# A nanobody against the helical face of an AraC family regulator

The site posed a problem of mixed chemistry. On this bacterial AraC family transcriptional regulator, methionines, leucines and a tyrosine lay among lysines, arginines and glutamates on a largely helical surface. A binder had to cover the nonpolar side chains while leaving the charged ones access to water or a polar partner.

The target sequence: MANARMKLFLRYIHDHYTEHISLADIAKSANVSESETLRCFKLCMQMTPYRYLLELRLERAAKLLRETDEPVTNIADMVGFSQVSYFGKCFKTKTGYSPKEYRE

The starting design, a 118-residue nanobody: QVQLQESGGGLVQAGGSLRLSCAASGYTLSLLRMGWYRQAPGKEREFVAAITVAGDTDYADSVKGRFTISRDNAKNTVYLQMNSLKPEDTAVYYCAASFSLIGNFDYWGQGTQVTVSS

Co-folded model of the target and the binder:
Amino acid sequence: MANARMKLFLRYIHDHYTEHISLADIAKSANVSESETLRCFKLCMQMTPYRYLLELRLERAAKLLRETDEPVTNIADMVGFSQVSYFGKCFKTKTGYSPKEYRE
Amino acid sequence: QVQLQESGGGLVQAGGSLRLSCAASGYTLSLLRMGWYRQAPGKEREFVAAITVAGDTDYADSVKGRFTISRDNAKNTVYLQMNSLKPEDTAVYYCAASFSLIGNFDYWGQGTQVTVSS
């Protein structure tokens, strides 16, 4: 199974999630093609690398919302979102709460 | 399909310790977000602890400093080490898992009873 490749992909994503990450970047982390990368994510995680990255950023944002007093706009930027409105939409979709509501 | 098996529950005196285990069949636990929930009689199921795919941990305020969630990749098992147990920790403890990194858990075990006597 593609378990060893997944470990390299996930390490790369976790180390760089605040930056722009391309599928090519992820594929290079395990020295495989982009097609192989997509296949591995579908087989092992039942999701795309993009969705995994999105969810990682949201999970990190949720932690910052509860552990710090940082403004929501700063948190969105800190976890790699370029648009606060998109961050808010995605966060509410995944958690059921807007970032403001999630904090209190 | 992910199937979860809890073990390690039992009767323990207040102040004591207990270690719960959760093993999955059919999937590698290191690729799943894992959690522990508990439900006392007459109460709703409440969050206890979670561990992310990356190994980051989170705890309910009521258990912080006393409980530790951990993962053993070699045994494909997630643990809940429970120290300084109190009668109010008495509950059925459930293991939970999800492929999603945030949000609700999709897979649940059958539960294991923990009883803390005074």
């Amino acid at each position: 199974m593609a378990n060893a490749r997944m470990k390299l992909f996930l390490r790369y994503i976790h180390d760089h999630y605040t930056e722009h990450i391309s599928l090519a970047d992820i594929a290079k982390s395990a020295n495989v093609s982009e097609s192989e990368t997509l296949r591995c994510f579908k087989l092992c995680m039942q999701m795309t690398p993009y969705r995994y990255l999105l969810e990682l950023r949201l999970e990190r944002a949720a932690k910052l919302l509860r552990e710090t007093d940082e403004p929501v706009t700063n948190i969105a930027d800190m976890v790699g979102f370029s648009q606060v409105s998109y961050f808010g939409k995605c966060f509410k979709t995944k958690t059921g709460y807007s970032p403001k509501e999630y904090r209190e | 399909q992910v199937q979860l098996q809890e073990s390690g529950g039992g009767l323990v005196q207040a102040g004591g310790s207990l270690r719960l285990s959760c093993a999955a069949s059919g999937y590698t636990l290191s690729l799943l977000r894992m959690g522990w929930y508990r439900q006392a009689p007459g109460k709703e199921r409440e969050f206890v602890a979670a561990i992310t795919v990356a190994g980051d941990t989170d705890y309910a305020d009521s258990v912080k400093g006393r409980f530790t969630i951990s993962r053993d990749n070699a045994k494909n098992t997630v643990y809940l080490q429970m120290n300084s147990l109190k009668p109010e920790d008495t509950a059925v403890y459930y293991c939970a898992a999800s492929f999603s990194l945030i949000g609700n858990f999709d897979y649940w075990g059958q539960g294991t009873q923990v009883t803390v006597s005074s």

All structures and binding effects described here came from computational prediction, and none was measured in a laboratory. Residues were numbered sequentially along each chain, without an antibody numbering scheme.

At the outset, the binder's CDR1 loop placed L31 against target M45. In CDR2, A54 rested against target H14, and D56 formed a salt bridge with target R60 while lying near the like-charged E59. CDR3 ran across the site from F99 to I102. Each variant was made from the working design, the best one up to that point, and compared with it.

## The M45 patch and the center of CDR3

The interaction between the target and the L31→M variant was predicted to be essentially unaffected. Leucine at this CDR1 position touched only target M45, whereas the longer methionine also reached M6 and L10. More nonpolar surface was thus within reach, but the flexible chain may have paid for those contacts by losing freedom of movement. The working design kept L31.

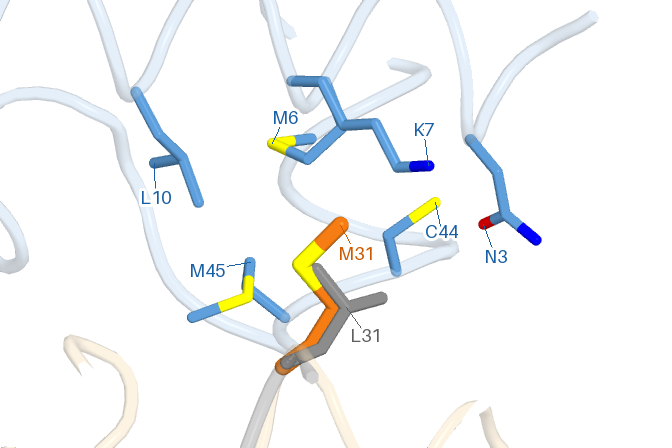
Binder L31→M near target M6, L10 and M45, with the old side chain gray, the new one orange and target residues blue. Each close-up shows one of several predicted models, with close polar atoms joined by dashes; the discussion ignores those that don't recur across predictions.

With S100→H and I102→Y applied in CDR3, predicted binding was greatly reduced. S100 had made a hydrogen bond to target R51, and I102 had nestled among target L58, E59, K94 and T95. The variant could not be placed with confidence, so it had no new contacts to read. Either ring might have crowded the loop, and both mutations were dropped.

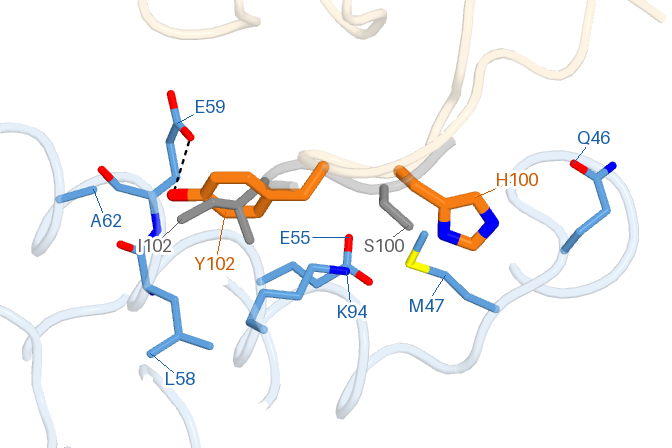
Binder S100→H and I102→Y, with target M47, E55, L58, E59 and K94.

When introduced alone, L101→F severely impaired modelled binding. This CDR3 leucine had fitted against target Y52, E55 and L56, with its backbone hydrogen-bonded to E55. No reliable binding geometry emerged with phenylalanine. Since both residues are hydrophobic, size or shape was the likelier problem, and L101 stayed.

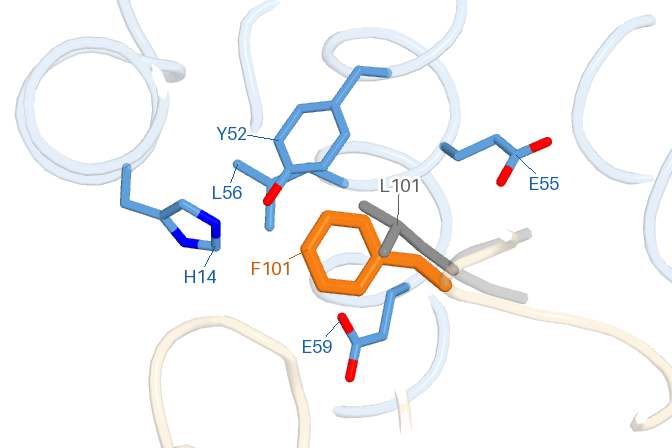
Binder L101→F, with target Y52, E55, L56 and E59.

Judged against the working design, the I102→Y, G103→D variant had a far looser predicted hold on the target. Binder I102 had occupied the area around target L58 and T95, while the next residue, G103, only grazed K94. Aspartate could in principle pair with that lysine, but the complex was too uncertain to show it. Tyrosine at 102 had again accompanied a large loss, though never on its own. Neither mutation was kept.

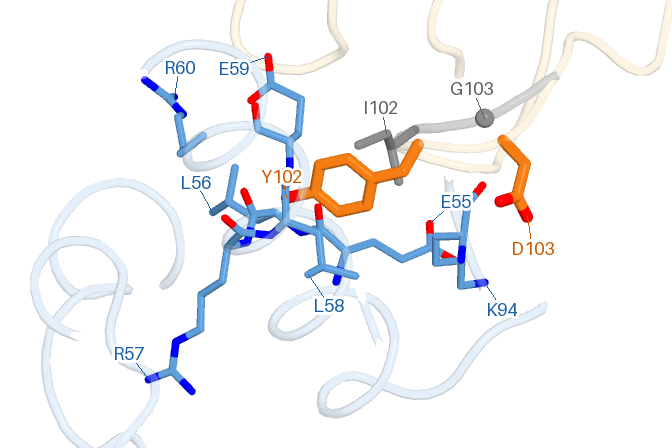
Binder I102→Y and G103→D, with the variant laid onto the earlier design's pose near target E55, L58, E59 and K94.

## Around target L10 and R51

When the binder took on V53→W in CDR2, its expected engagement with the target was preserved at about the same level. Valine had made only glancing contact with target L10 and Y52. Tryptophan lay against L10 and H14 and formed a hydrogen bond with Y52. There was apparently room for a large ring here, but the contacts did not explain why it brought no gain. V53 remained.

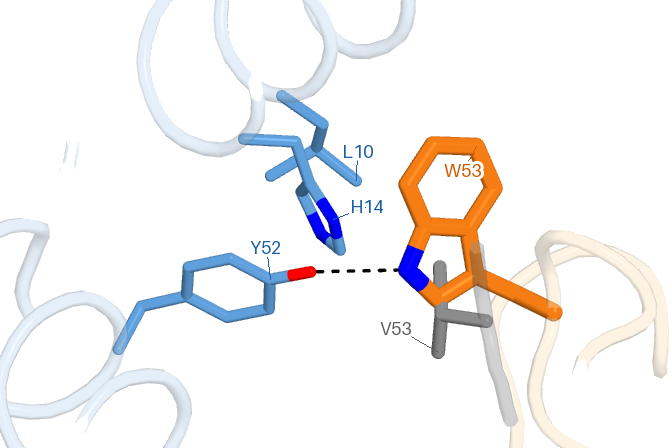
Binder V53→W, with target L10, H14 and Y52.

The modelled interaction between the target and the S100→Q, G103→Q variant suffered badly. The mutations replaced two small CDR3 residues, the serine bonded to target R51 and the glycine near K94, and left no trustworthy pose. Glutamine can form hydrogen bonds too, so its length, or the loss of glycine's backbone freedom, may have mattered more than polarity. The pair was discarded.

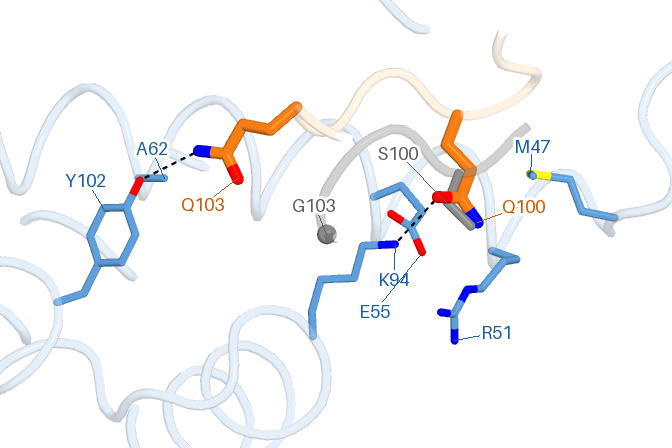
Binder S100→Q and G103→Q, with target M47, R51, E55 and K94.

With L31→F applied, binding to the target was predicted to be enhanced. Where leucine had met only target M45, the ring spread across N3, M6, L10, C44 and M45. Methionine had reached part of this patch without benefit, which suggested that a broad, rigid side chain covered it more effectively. Elsewhere, binder D56 no longer sat close to target E59, possibly easing a repulsion. F31 entered the working design.

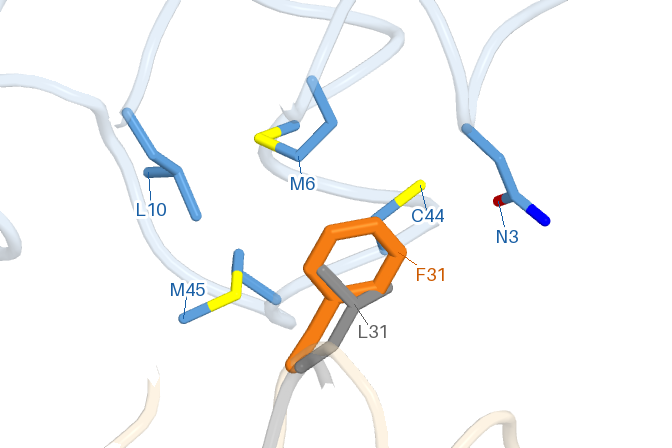
Binder L31→F, with target N3, M6, L10, C44 and M45.

Introduced into this updated binder, S100→I sharply impaired predicted binding. The serine now only brushed target M47, R51 and E55, yet replacing it left the binder without a dependable placement. A branched hydrophobe was probably a poor match for a confined spot beside charged residues. The result also fitted the earlier losses involving histidine and glutamine, both larger than serine. S100 was retained.

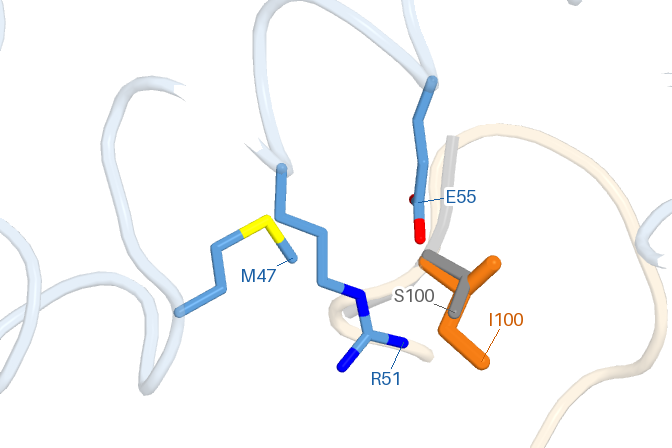
Binder S100→I, with target M47, R51 and E55.

## From target Q46 to R60

Compared with the working design, the F31→I, F99→P variant held the target more loosely in the prediction. Binder I31 kept no consistent contact with the patch that F31 had covered. In CDR3, F99 had leaned against target M45 and Q46, whereas proline merely skimmed M47. The binder shifted, bringing its S30 against M45 and its L32 against M45 and M47. These contacts apparently could not make up for the two rings, whose separate contributions remained unknown. Both phenylalanines stayed.

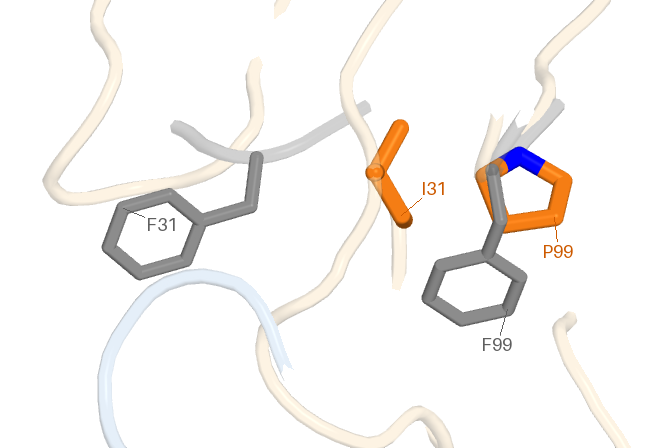
Binder F31→I and F99→P, with the old binder laid onto the new pose and no target residue close enough to be drawn.

Once the binder took on Y27→G and L101→N, its expected engagement with the target was impaired. In CDR1, Y27 had lightly touched target L43, C44 and Q46, and glycine made no lasting contact. N101 kept the backbone hydrogen bond to target E55 but lost leucine's side-chain packing, and binder I102 lost its contact with E59. In and beside CDR2, T52 met target E59, D56 again approached that like charge, and T57 made a backbone hydrogen bond to K63. Lost nonpolar contact was a plausible cause, though it could not be assigned to one mutation. Neither was carried forward.

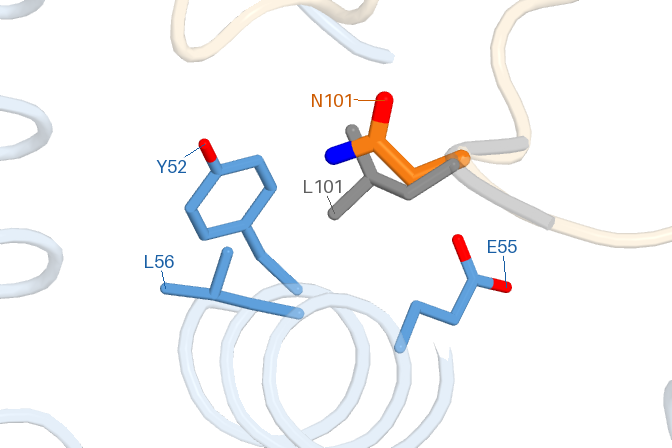
Binder L101→N, one of the variant's two mutations, with target Y52, E55 and L56.

The computed interaction between the target and the D56→T variant was about unchanged. The CDR2 aspartate's salt bridge with target R60 gave way to a faint contact between threonine and K63. That ion pair seemed to contribute little overall, as is common where water competes for both charges. The working design kept D56.

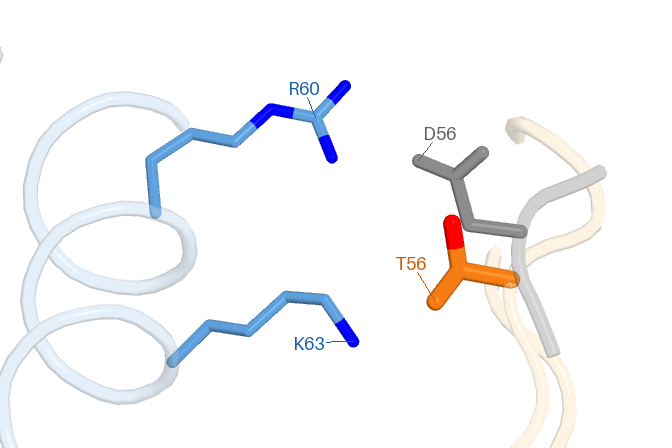
Binder D56→T, with target R60 and K63.

With Y27→W and L101→F applied, predicted binding fell steeply. The model found no convincing complex to replace the one in which binder Y27 bordered target Q46 and L101 sat against Y52, E55 and L56. L101→F had already caused a large loss alone, so the result said little about tryptophan at 27. Both mutations were set aside.

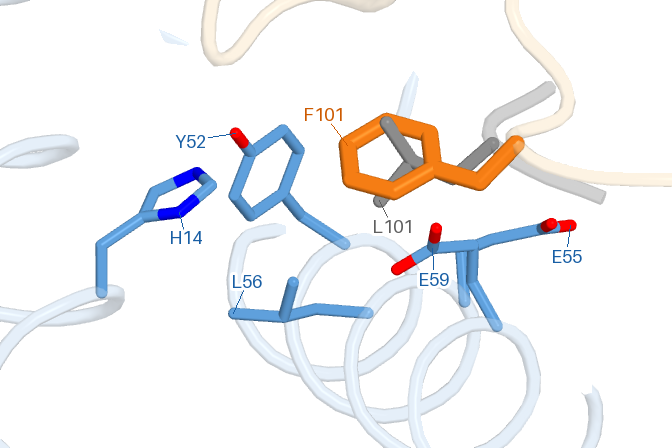
Binder L101→F from the variant that also carried Y27→W, with target Y52, E55, L56 and E59.

Introduced together, S100→Y and L101→I greatly weakened modelled binding, and the binder's position became uncertain. Tyrosine put a large ring where serine had lain near target M47, R51 and E55. Isoleucine kept leucine's size but moved its branch next to the backbone, which could have altered the fit against target Y52 and L56. Either change might have been responsible, and neither was adopted.

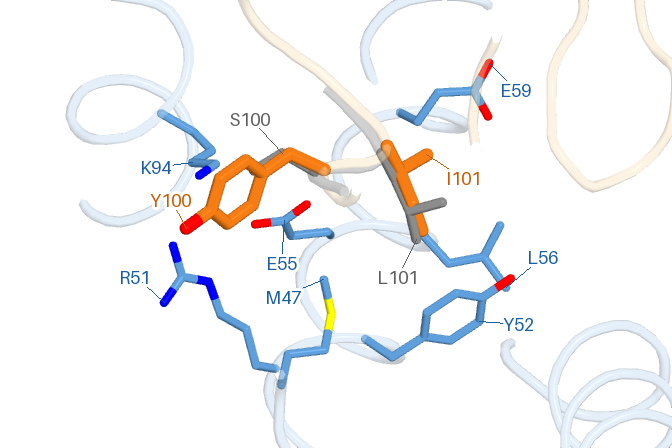
Binder S100→Y and L101→I, with target M47, R51, Y52, E55 and L56.

## Around target K7 and K94

Judged against the working design, the S30→E, T52→S variant had a firmer predicted hold on the target. In CDR1, S30 had lacked a regular partner, and glutamate formed a salt bridge with target K7. In CDR2, S52 gave up threonine's marginal contact with target E59. Binder S100 also regained its hydrogen bond to target R51. The new ion pair beside the F31 patch was an appealing explanation, but neither mutation was tested alone. Both entered the working design.

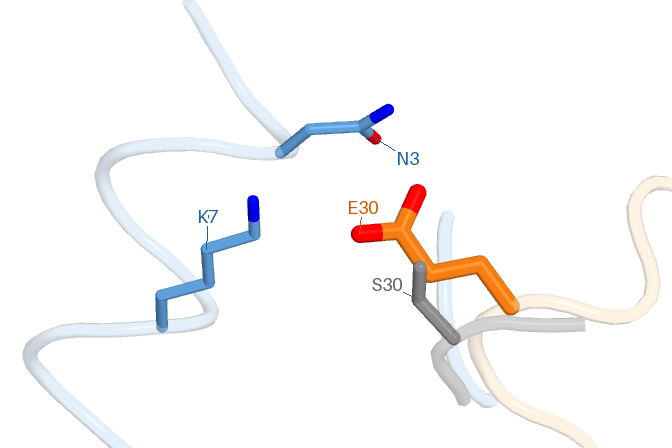
Binder S30→E from the variant that also carried T52→S, with target N3 and K7.

When the binder took on I102→R, its expected engagement with the target was severely impaired. Isoleucine had lain against target L58, E59, K94 and T95, and arginine yielded no credible pose. Despite the glutamate nearby, this spot probably suited a compact hydrophobe, since lysine and glutamate also offer nonpolar stems to pack against. A long cation could have been crowded or repelled by K94. I102 stayed.

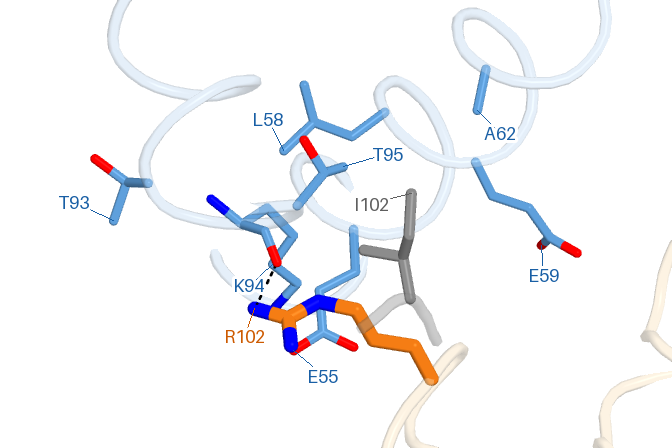
Binder I102→R, with target L58, E59, K94 and T95.

The predicted interaction between the target and the F99→L, G103→Y variant suffered heavily. Binder L99 kept contact with target Q46 but lost M45, while Y103 settled against K94, which glycine had only grazed. Binder S100 switched its hydrogen bond from target R51 to E55. In CDR1, Y27 bonded to the backbone of target C44, and E30 added packing against K7. These contacts did not account for so large a loss, and the pair was rejected.

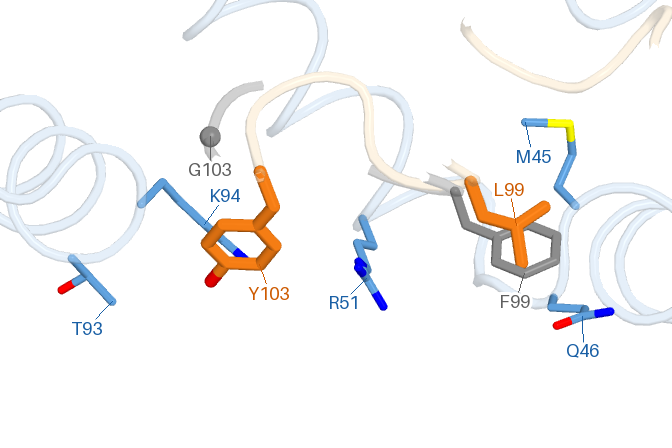
Binder F99→L and G103→Y, with target M45, Q46, R51 and K94.

With F99→L and I102→L applied, modelled binding was reduced. Binder L102 met the same target residues as isoleucine, but L99 only skirted M45, Q46 and M47. Binder S100 exchanged target R51 for K94 as its hydrogen-bond partner, and Y27 lost its packing against Q46 while bonding to the C44 backbone. The contacts pointed toward the missing ring at 99, without clearing the mutation at 102. The working design was left unchanged.

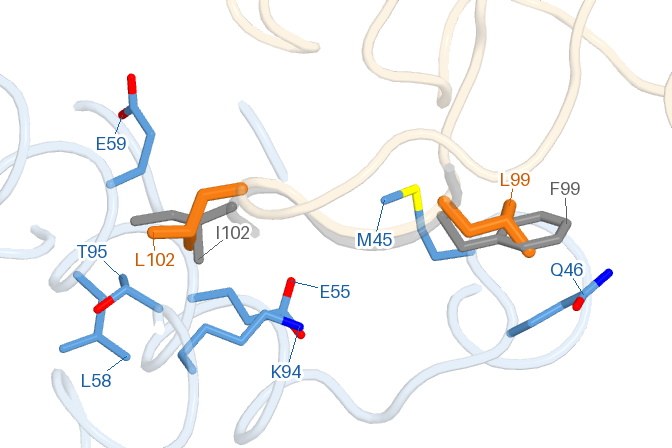
Binder F99→L and I102→L, with target M45, Q46, L58, E59, K94 and T95.

## The whole interface

The best design carried S30→E, L31→F and T52→S. Its predicted binding was far better than that of the starting design, although confidence in the modelled interface was only moderate.

The final sequence: QVQLQESGGGLVQAGGSLRLSCAASGYTLEFLRMGWYRQAPGKEREFVAAISVAGDTDYADSVKGRFTISRDNAKNTVYLQMNSLKPEDTAVYYCAASFSLIGNFDYWGQGTQVTVSS

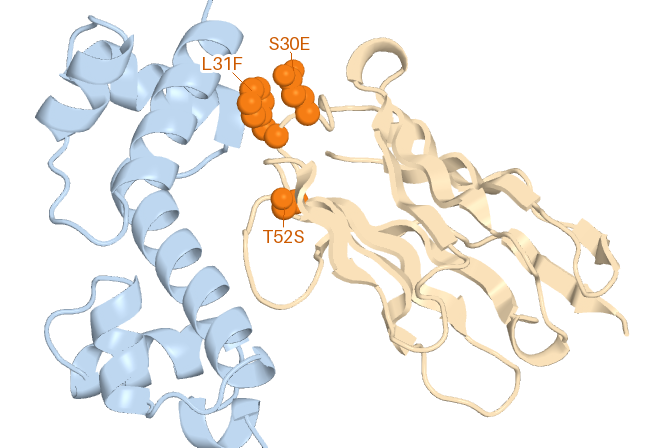
The final complex, with the target pale blue, the binder pale orange and the side chains of S30→E, L31→F and T52→S as orange spheres.

The predictions favored keeping the starting CDR3 intact. That meant an aromatic F99 against target M45 and Q46, and a small, polar S100 by R51. It also meant leucine at 101 against target Y52, E55 and L56, and a compact aliphatic residue at 102 among L58, E59, K94 and T95. Phenylalanine at 101, isoleucine at 100 and arginine at 102 were each enough to cause a large predicted loss. Every variant that replaced G103 also fared badly, though always with a second mutation.

In CDR1, the predictions favored a broad hydrophobic ring at 31 over target M6, L10, C44 and M45. They also favored glutamate at 30 facing target K7, tested only together with S52. Binder Y27 completed this edge by resting against target Q46 and bonding to the L43 backbone. In CDR2, neither extra packing at 53 nor the salt bridge at 56 made an appreciable predicted difference. Overall, the modelled target preferred fuller coverage of the patch around M45 and no added bulk from binder positions 100 to 103.